Nanobody substitutions against a Lactobacillus LysR family regulator

The target is a LysR family transcriptional regulator from Lactobacillus, or possibly one domain of it.

Target sequence: MDLKPKRMITMEINKLKTFVELASTLSFSETAANLFINQSSVSKQIKSLERELNCELFIRSNRQVRMTEYAKILFPAAQKIIKLNDQALSDLRNCIQDRYDKIIIGVLPIFWNYSFFDQISSFKR

Starting nanobody, numbered sequentially along the chain: QVQLQESGGGLVQAGGSLRLSCAASGGTDSIYAMGWFRQAPGKEREFVAASNWVTGSTYYADSVRGRFTISRDNAKNTVYLEMNSLKPEDTAVYYCAAIAGGGGGIRDPEAYDFWGQGTQVTVSS

Backbone model:
Amino acid sequence: MDLKPKRMITMEINKLKTFVELASTLSFSETAANLFINQSSVSKQIKSLERELNCELFIRSNRQVRMTEYAKILFPAAQKIIKLNDQALSDLRNCIQDRYDKIIIGVLPIFWNYSFFDQISSFKR
Amino acid sequence: QVQLQESGGGLVQAGGSLRLSCAASGGTDSIYAMGWFRQAPGKEREFVAASNWVTGSTYYADSVRGRFTISRDNAKNTVYLEMNSLKPEDTAVYYCAAIAGGGGGIRDPEAYDFWGQGTQVTVSS
Repeated sequence: MDLKPKRMITMEINKLKTFVELASTLSFSETAANLFINQSSVSKQIKSLERELNCELFIRSNRQVRMTEYAKILFPAAQKIIKLNDQALSDLRNCIQDRYDKIIIGVLPIFWNYSFFDQISSFKR
Repeated sequence: QVQLQESGGGLVQAGGSLRLSCAASGGTDSIYAMGWFRQAPGKEREFVAASNWVTGSTYYADSVRGRFTISRDNAKNTVYLEMNSLKPEDTAVYYCAAIAGGGGGIRDPEAYDFWGQGTQVTVSS
């Protein structure tokens, strides 16, 4: 039936953010405005996510956008995935900054002498 | 359990400004959105503004767009509502609210799981 080998489902973070925003507004136009992209891009991202998951996440009925049962299952998980992704990037950024700070300070001990400390003390004033 | 504490209400003349604060405590890791609702005497509670903590988006009722600004202090788990160009029609009890559950529109009070006690805002002409 499917000619391709089984593939790991991939959920791109930006598509998950678009999904969470649409679930919050229930409006394609408001979602597009809030994300600074056009409405066709919102629609394409949601359709792409639906294809990857093999389920519908939203339906339109009588000029309304509604979450499906599948979207209600995904919503709390999508929030956690986005928060964890943001936290991981923040933690990595902080670790990189700390390493740079340690490298700068670590180079200085080779030059530790009274003349060097005297100059640093005068400069910090 | 999440607890919400509003502050900053009071009496102000028409055209004036006021800043409301809402501090969240107790299990705040589950909060995905916080917002403000208001209720004038004899009226139903209505949406004012909200902040999506996952996507970073902000939302406003049409009646306050351009006059009110919602913002977040990540370090304090606090949201603010800066209210400018106040009108007598803005007189109401303002309630802070938070969503920690799954699903539901950000403008729908039924989507909000936690509510503050309210703070009175009175705008005199």

All structures and binding effects here are computed and would need experiments to confirm them.

What happens when nanobody Ser30 changes to Pro and Thr55 to Asn? Ser30, in CDR1, has no steady contact, while Thr55, in CDR2, rests against target Val20 and Glu21 and hydrogen-bonds to the latter.

Prediction: Binding is greatly reduced, and the variant cannot be placed reliably. Asn lacks threonine's methyl group and Pro constrains the backbone, so either could be responsible. The starting design remains the incumbent, the best so far and the basis for the next variant.

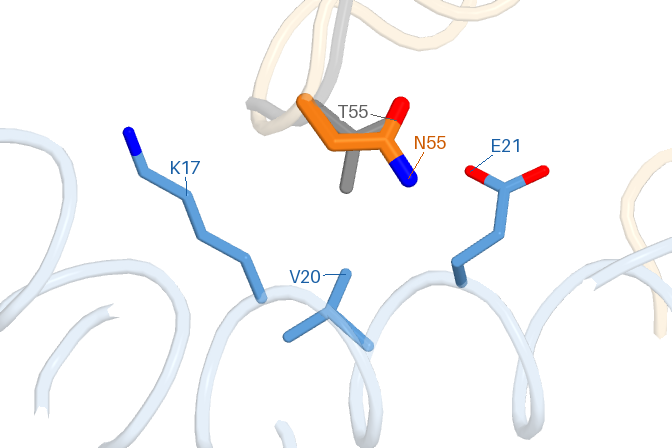
Thr55 to Asn, overlaid on the incumbent's pose near target Lys17, Val20 and Glu21, with the old side chain gray, the new one orange and target residues blue. Dashes in these pictures mark polar contacts in a single prediction; some don't hold up in repeat predictions, and the text doesn't count them.

How does the nanobody fare with Asp29 to Asn and Thr55 to Pro? Asp29, in CDR1, only grazes target Lys83, whereas Thr55 engages Val20 and Glu21.

Prediction: The calculation disfavors the pair and finds no dependable binding mode. Pro cannot donate a hydrogen bond to Glu21, and Asn removes a negative charge near Lys83; either may matter.

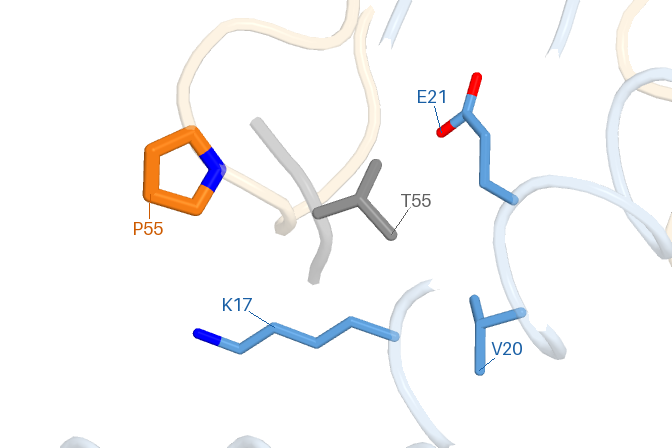
Thr55 to Pro, overlaid on the incumbent's pose beside target Val20 and Glu21.

What does Val54 to Leu do? This CDR2 valine sits against target Val20, Gln79 and Ile82, a largely nonpolar patch.

Prediction: Binding is reduced, and the variant's position is uncertain. Leu is also hydrophobic but branches farther from the backbone, so its shape may suit the patch less well.

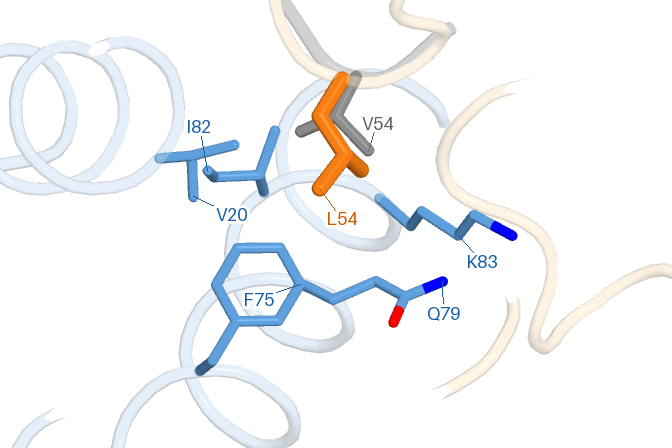
Val54 to Leu, with target Val20, Phe75, Gln79 and Ile82.

What follows from Gly104 to Leu in CDR3? The glycine lies at the fringe of target Ala23, Ser24 and Met67.

Prediction: The result is a loss, with no trustworthy arrangement of the complex. The loop may need glycine's flexibility here, or simply lack room for a side chain.

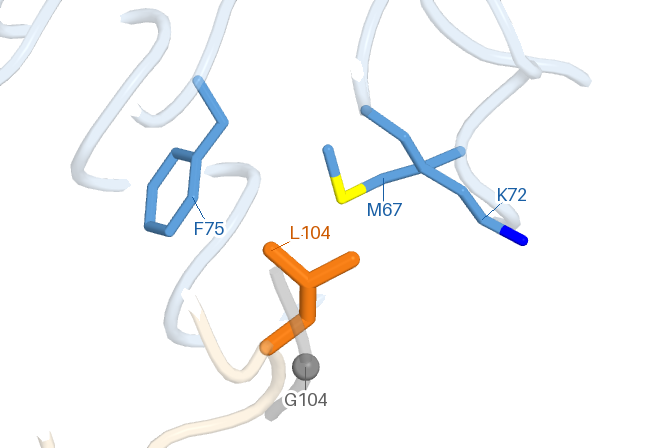
Gly104 to Leu, with target Met67, Lys72 and Phe75.

What is the effect of Tyr59 to Val? This CDR2 tyrosine hydrogen-bonds to target Glu21 and lies against both Glu21 and Thr25.

Prediction: The calculation strongly disfavors it and settles on no clear pose. Val has neither the hydroxyl nor the reach of Tyr, which probably leaves Glu21 short of an important partner.

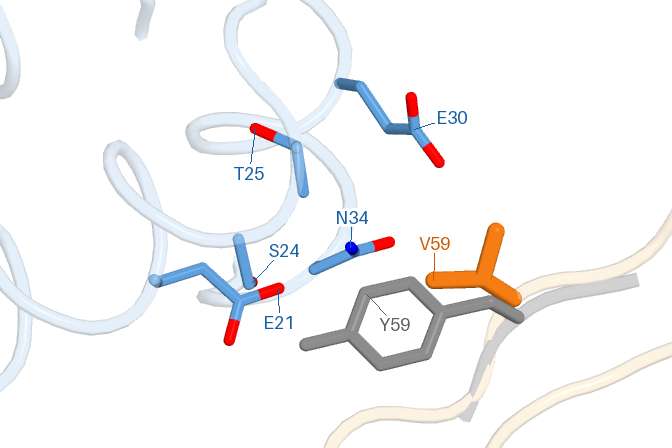
Tyr59 to Val, with target Glu21, Thr25 and Glu30.

How do Tyr32 to Ser and Gly102 to Arg act together? Tyr32, in CDR1, contacts target Phe75 and Gln79, while Gly102, in CDR3, just brushes Phe75.

Prediction: Binding is improved, and this variant becomes the incumbent. Ser32 keeps both contacts despite its smaller size, and Arg102 reaches target Lys72. Since both Arg and Lys are positive, any benefit there probably comes from contact along their long side chains. This comparison cannot divide the credit between the substitutions.

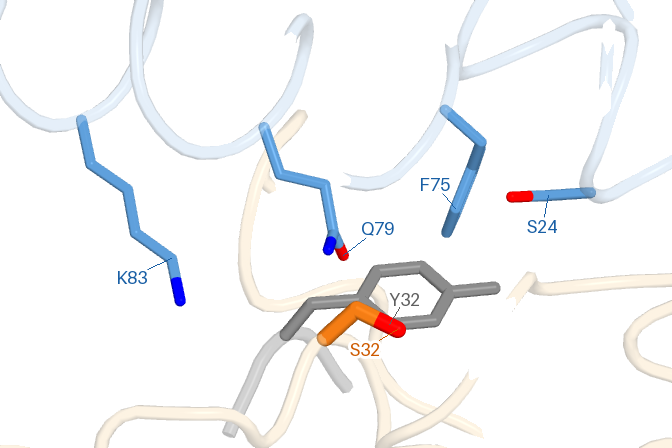
Tyr32 to Ser, with target Phe75, Gln79 and Lys83.

What about Arg102 to Phe? In the new incumbent, this arginine lies against target Lys72.

Prediction: Binding is reduced. Phe102 only skims target Met67, Lys72 and Phe75, and nanobody Ser32 loses contact with Gln79. A rigid ring seems less able to settle against Lys72 than the long, flexible arginine.

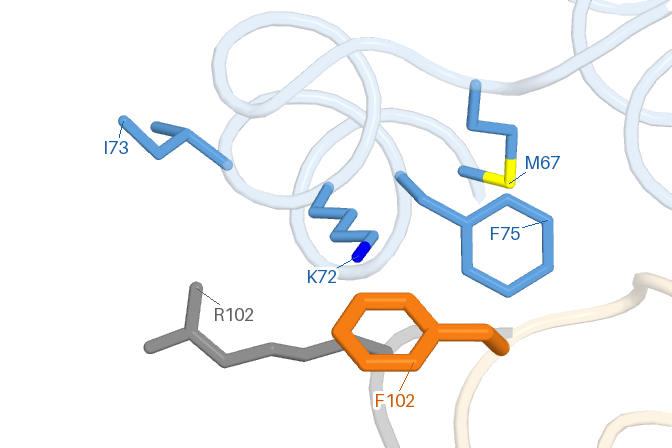
Arg102 to Phe, with target Met67, Lys72 and Phe75.

What comes of Thr55 to Arg with Ser57 to Gln? Both CDR2 residues hydrogen-bond to target Glu21, and Thr55 also touches Val20.

Prediction: The loss is large, and the modelled placement is unreliable. Arg could in principle pair with glutamate, but two longer side chains may crowd a site that small hydroxyl groups already reach.

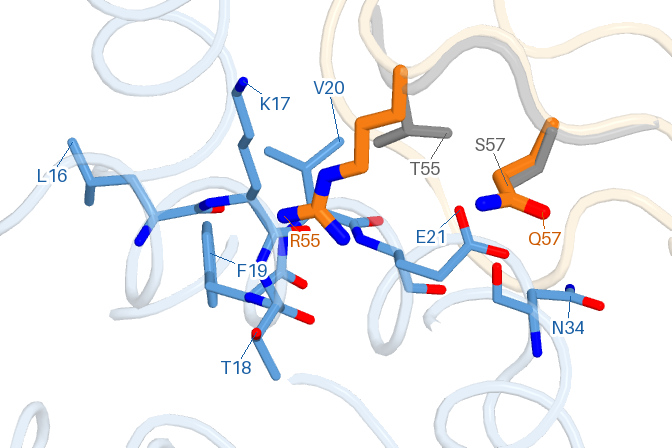
Thr55 to Arg and Ser57 to Gln, overlaid on the incumbent's pose near target Val20, Glu21 and Asn34.

How does Ser57 to Arg behave alone? The serine's interaction is its hydrogen bond to target Glu21.

Prediction: It is disfavored, although Arg57 forms a salt bridge with Glu21, contacts target Asn34 and hydrogen-bonds to that residue's backbone. Nanobody Val54 gains contact with Lys83, but Asp29 and Ile31 lose their backbone hydrogen bonds to it, and Ser32 parts from Gln79. Accommodating the larger residue may shift the nanobody at the expense of CDR1.

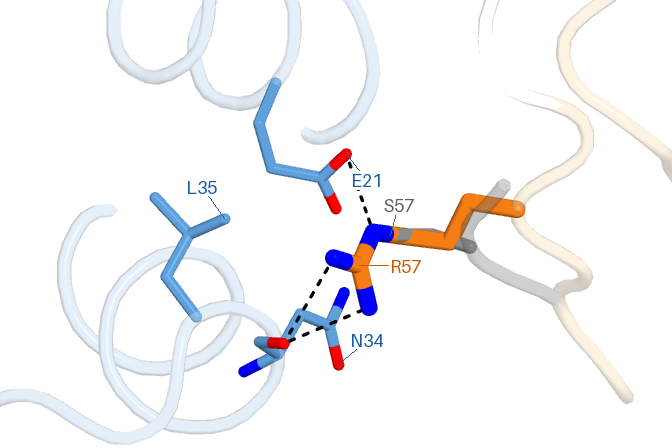
Ser57 to Arg, with target Glu21, Asn34 and Leu35.

What if Ser57 changes to Asn and Tyr59 to Phe? Each donates a hydrogen bond to target Glu21, and the tyrosine also leans on Glu21 and Thr25.

Prediction: Binding is sharply reduced. Asn57 keeps its hydrogen bond, but Phe59 leaves Glu21 and rests against target Thr25 and Glu30. Nanobody Thr55 also fits less closely against Glu21, while Ile31 gains a backbone hydrogen bond to Gln79. The missing tyrosine hydroxyl is a likely cause, consistent with the Val59 result, though Asn57 may contribute.

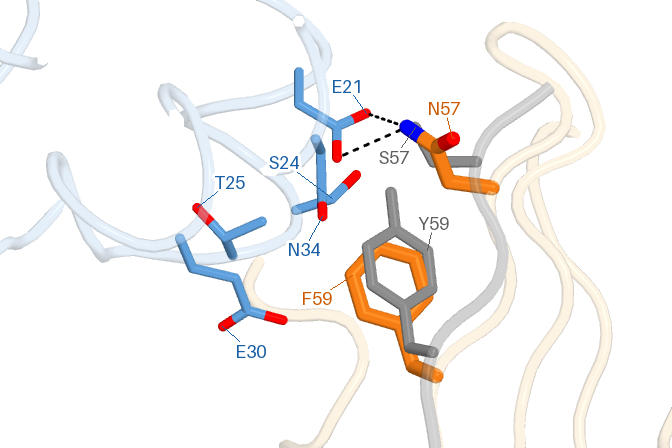
Tyr59 to Phe and Ser57 to Asn, with target Glu21, Thr25, Glu30 and Asn34.

Where does Gly105 to Lys lead? This CDR3 glycine makes only glancing contact with target Ala23, Ser24 and Leu26.

Prediction: It brings a gain, and Lys105 joins Ser32 and Arg102 in the incumbent. The lysine lies against Leu26, plausibly using its hydrocarbon stem to cover nonpolar surface that glycine cannot. Nanobody Ile31 also gains a backbone hydrogen bond to Gln79, while Tyr59 loses contact with Thr25.

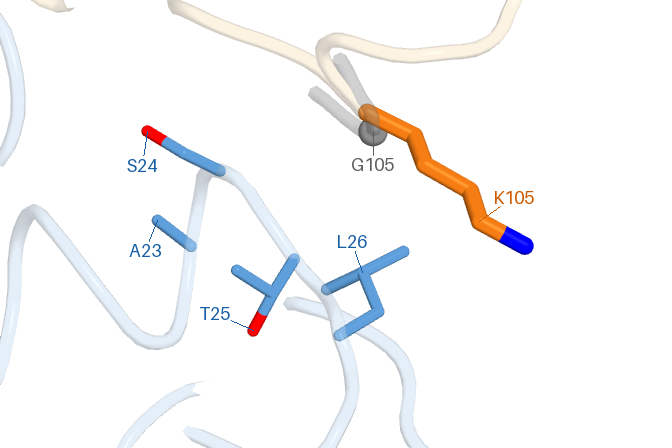
Gly105 to Lys, with target Ala23, Ser24 and Leu26.

What does the calculation make of Ser57 to Ile? The serine still hydrogen-bonds to target Glu21.

Prediction: Binding is reduced. Ile57 touches target Glu21 and Asn34 but cannot supply that hydrogen bond. In CDR1, Asp29 and Ile31 lose their backbone bonds to Lys83, and Ser30 loses one to Gln79. As with Arg57, extra bulk here seems to disturb contacts across the interface.

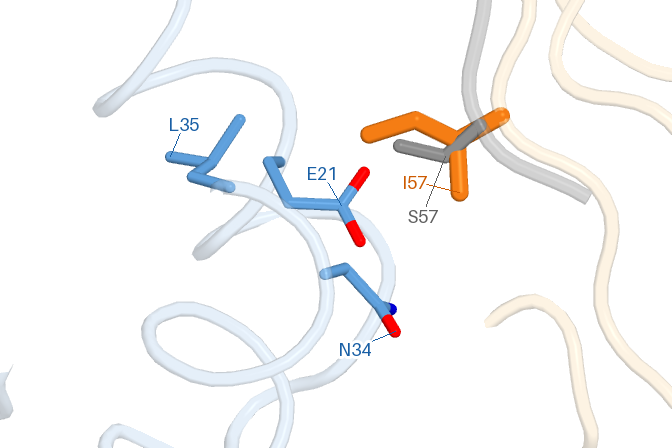
Ser57 to Ile, with target Glu21, Asn34 and Leu35.

How does Thr55 to Ser combine with Gly104 to Leu? Thr55 contacts target Val20 and hydrogen-bonds to Glu21, while Gly104 scarcely meets Ala23 and Ser24.

Prediction: The pair is heavily disfavored, and no convincing pose emerges. Leu104 was already a predicted loss alone. Ser55 keeps a hydroxyl but drops the methyl group, which may add to the cost, though its own effect is unresolved.

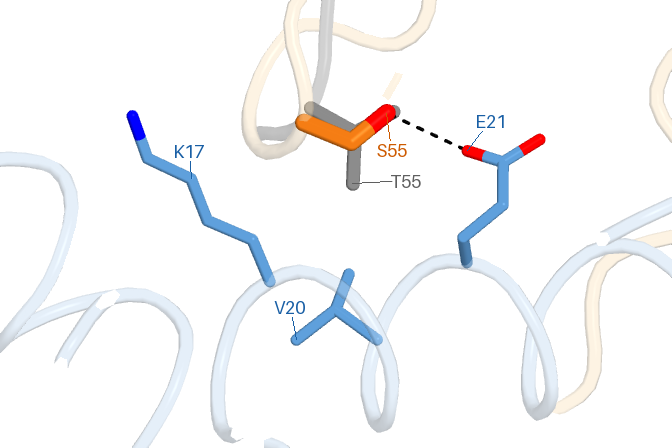
Thr55 to Ser, with target Lys17, Val20 and Glu21.

What results from Arg102 to Ser together with Lys105 to Gly? These CDR3 residues rest on target Lys72 and Leu26, respectively.

Prediction: There is a large loss. Both contacts fade, leaving Ser102 marginally near Phe75 and Gly105 near Ala23, Ser24 and Leu26. Nanobody Ser30 and Ile31 lose backbone bonds to Gln79, and Ser32 leaves Phe75. New contacts from Ser32 to Gln79 (a hydrogen bond), Ser57 to Asn34 and Tyr59 to Thr25 do not compensate. CDR3 appears to benefit from the reach of long side chains.

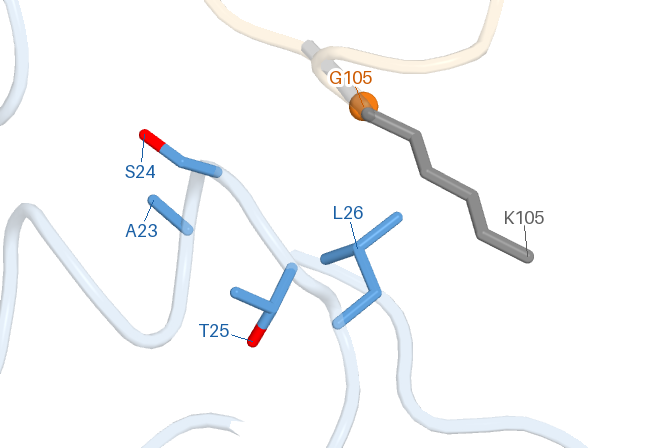
Lys105 to Gly, with target Ala23, Ser24 and Leu26.

How do Thr55 to Ile and Arg102 to Gln fare? Thr55 contacts target Val20 and hydrogen-bonds to Glu21, and Arg102 meets Lys72.

Prediction: The calculation disfavors them. Ile55 spreads across target Lys17, Val20, Glu21 and Ile82 but gives up the hydrogen bond, while Gln102 still touches Lys72. The backbone bonds from nanobody Asp29 to Lys83, and from Ser30 and Ile31 to Gln79, disappear. Broader nonpolar contact may be a poor exchange for these polar links, although neither substitution is isolated.

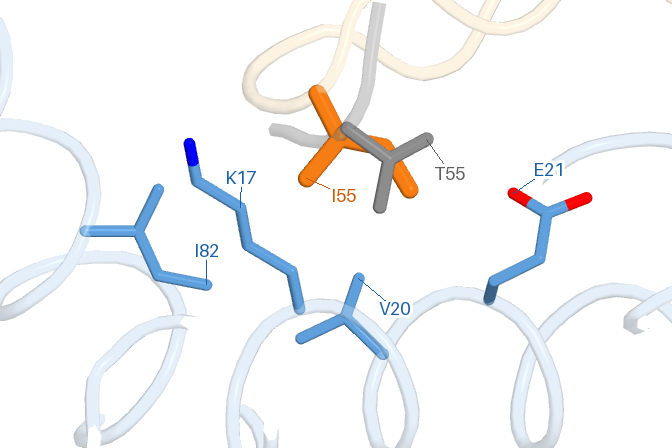
Thr55 to Ile, with target Lys17, Val20, Glu21 and Ile82.

What difference does Val54 to Ile make? The valine occupies the patch formed by target Val20, Gln79 and Ile82.

Prediction: Binding is essentially unchanged, and the incumbent keeps Val54. Ile54 retains those contacts and adds target Phe75, while backbone bonds from nanobody Ser30 to Gln79 and Ile31 to Lys83 are lost. Unlike Leu, Ile shares valine's branching close to the backbone, which may explain why it is tolerated.

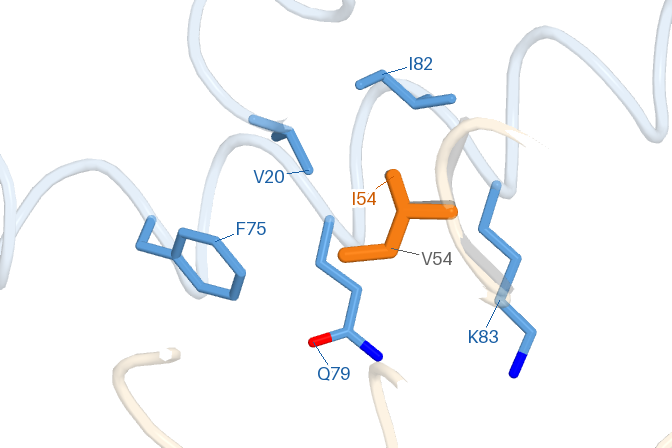
Val54 to Ile, with target Val20, Phe75, Gln79 and Ile82.

What happens with Ser32 to Pro and Arg102 to Gln? Ser32 touches target Phe75, and Arg102 touches Lys72.

Prediction: Binding is greatly reduced. Pro32 contacts Gln79 instead, and Gln102 only grazes Met67, Lys72 and Phe75. Nanobody Ser30 and Ile31 lose their backbone bonds to Gln79, and Ile31 its bond to Lys83. Proline may distort CDR1, though the shorter Gln102 could share responsibility.

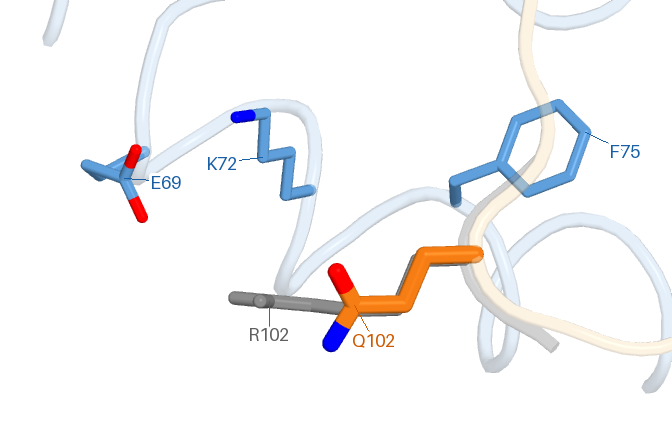
Arg102 to Gln, with target Glu69, Lys72 and Phe75.

The best design overall carries Tyr32 to Ser, Gly102 to Arg and Gly105 to Lys. Its predicted binding is greatly improved over the start, with moderate confidence in the modelled interface.

Final sequence: QVQLQESGGGLVQAGGSLRLSCAASGGTDSISAMGWFRQAPGKEREFVAASNWVTGSTYYADSVRGRFTISRDNAKNTVYLEMNSLKPEDTAVYYCAAIAGRGGKIRDPEAYDFWGQGTQVTVSS

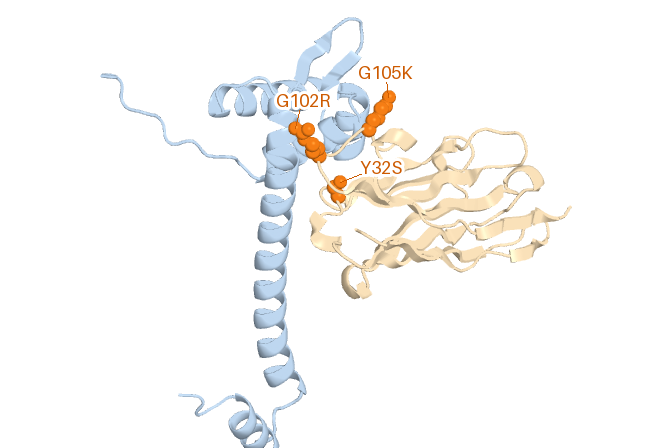
The whole final complex, with the target pale blue, the nanobody pale orange and the side chains that differ from the start as orange spheres.

Against this target, the predictions favor a CDR2 that surrounds Glu21 with hydroxyl groups from Thr55, Ser57 and Tyr59, and places a compact branched residue, Val or Ile, at position 54 against Val20, Gln79 and Ile82. CDR1 contributes backbone hydrogen bonds from residues 29 to 31 to target Gln79 and Lys83, with Ser32 beside Phe75. In CDR3, long, flexible side chains are favored: Arg102 against target Lys72 and Lys105 against Leu26. The hydrogen bonds from nanobody Asn52 and the Ile106 backbone to target Ser24, and the salt bridge from Arg107 to target Glu30, persist in the final model, but no variant tests those positions.

The predictions argue against Leu at nanobody positions 54 and 104, bulk at 57, Phe at 102 and removal of the Tyr59 hydroxyl. Every variant replacing Thr55 or introducing proline is also disfavored, though always alongside a second substitution. An added local contact, even a salt bridge, can accompany a predicted loss when the CDR1 backbone bonds give way.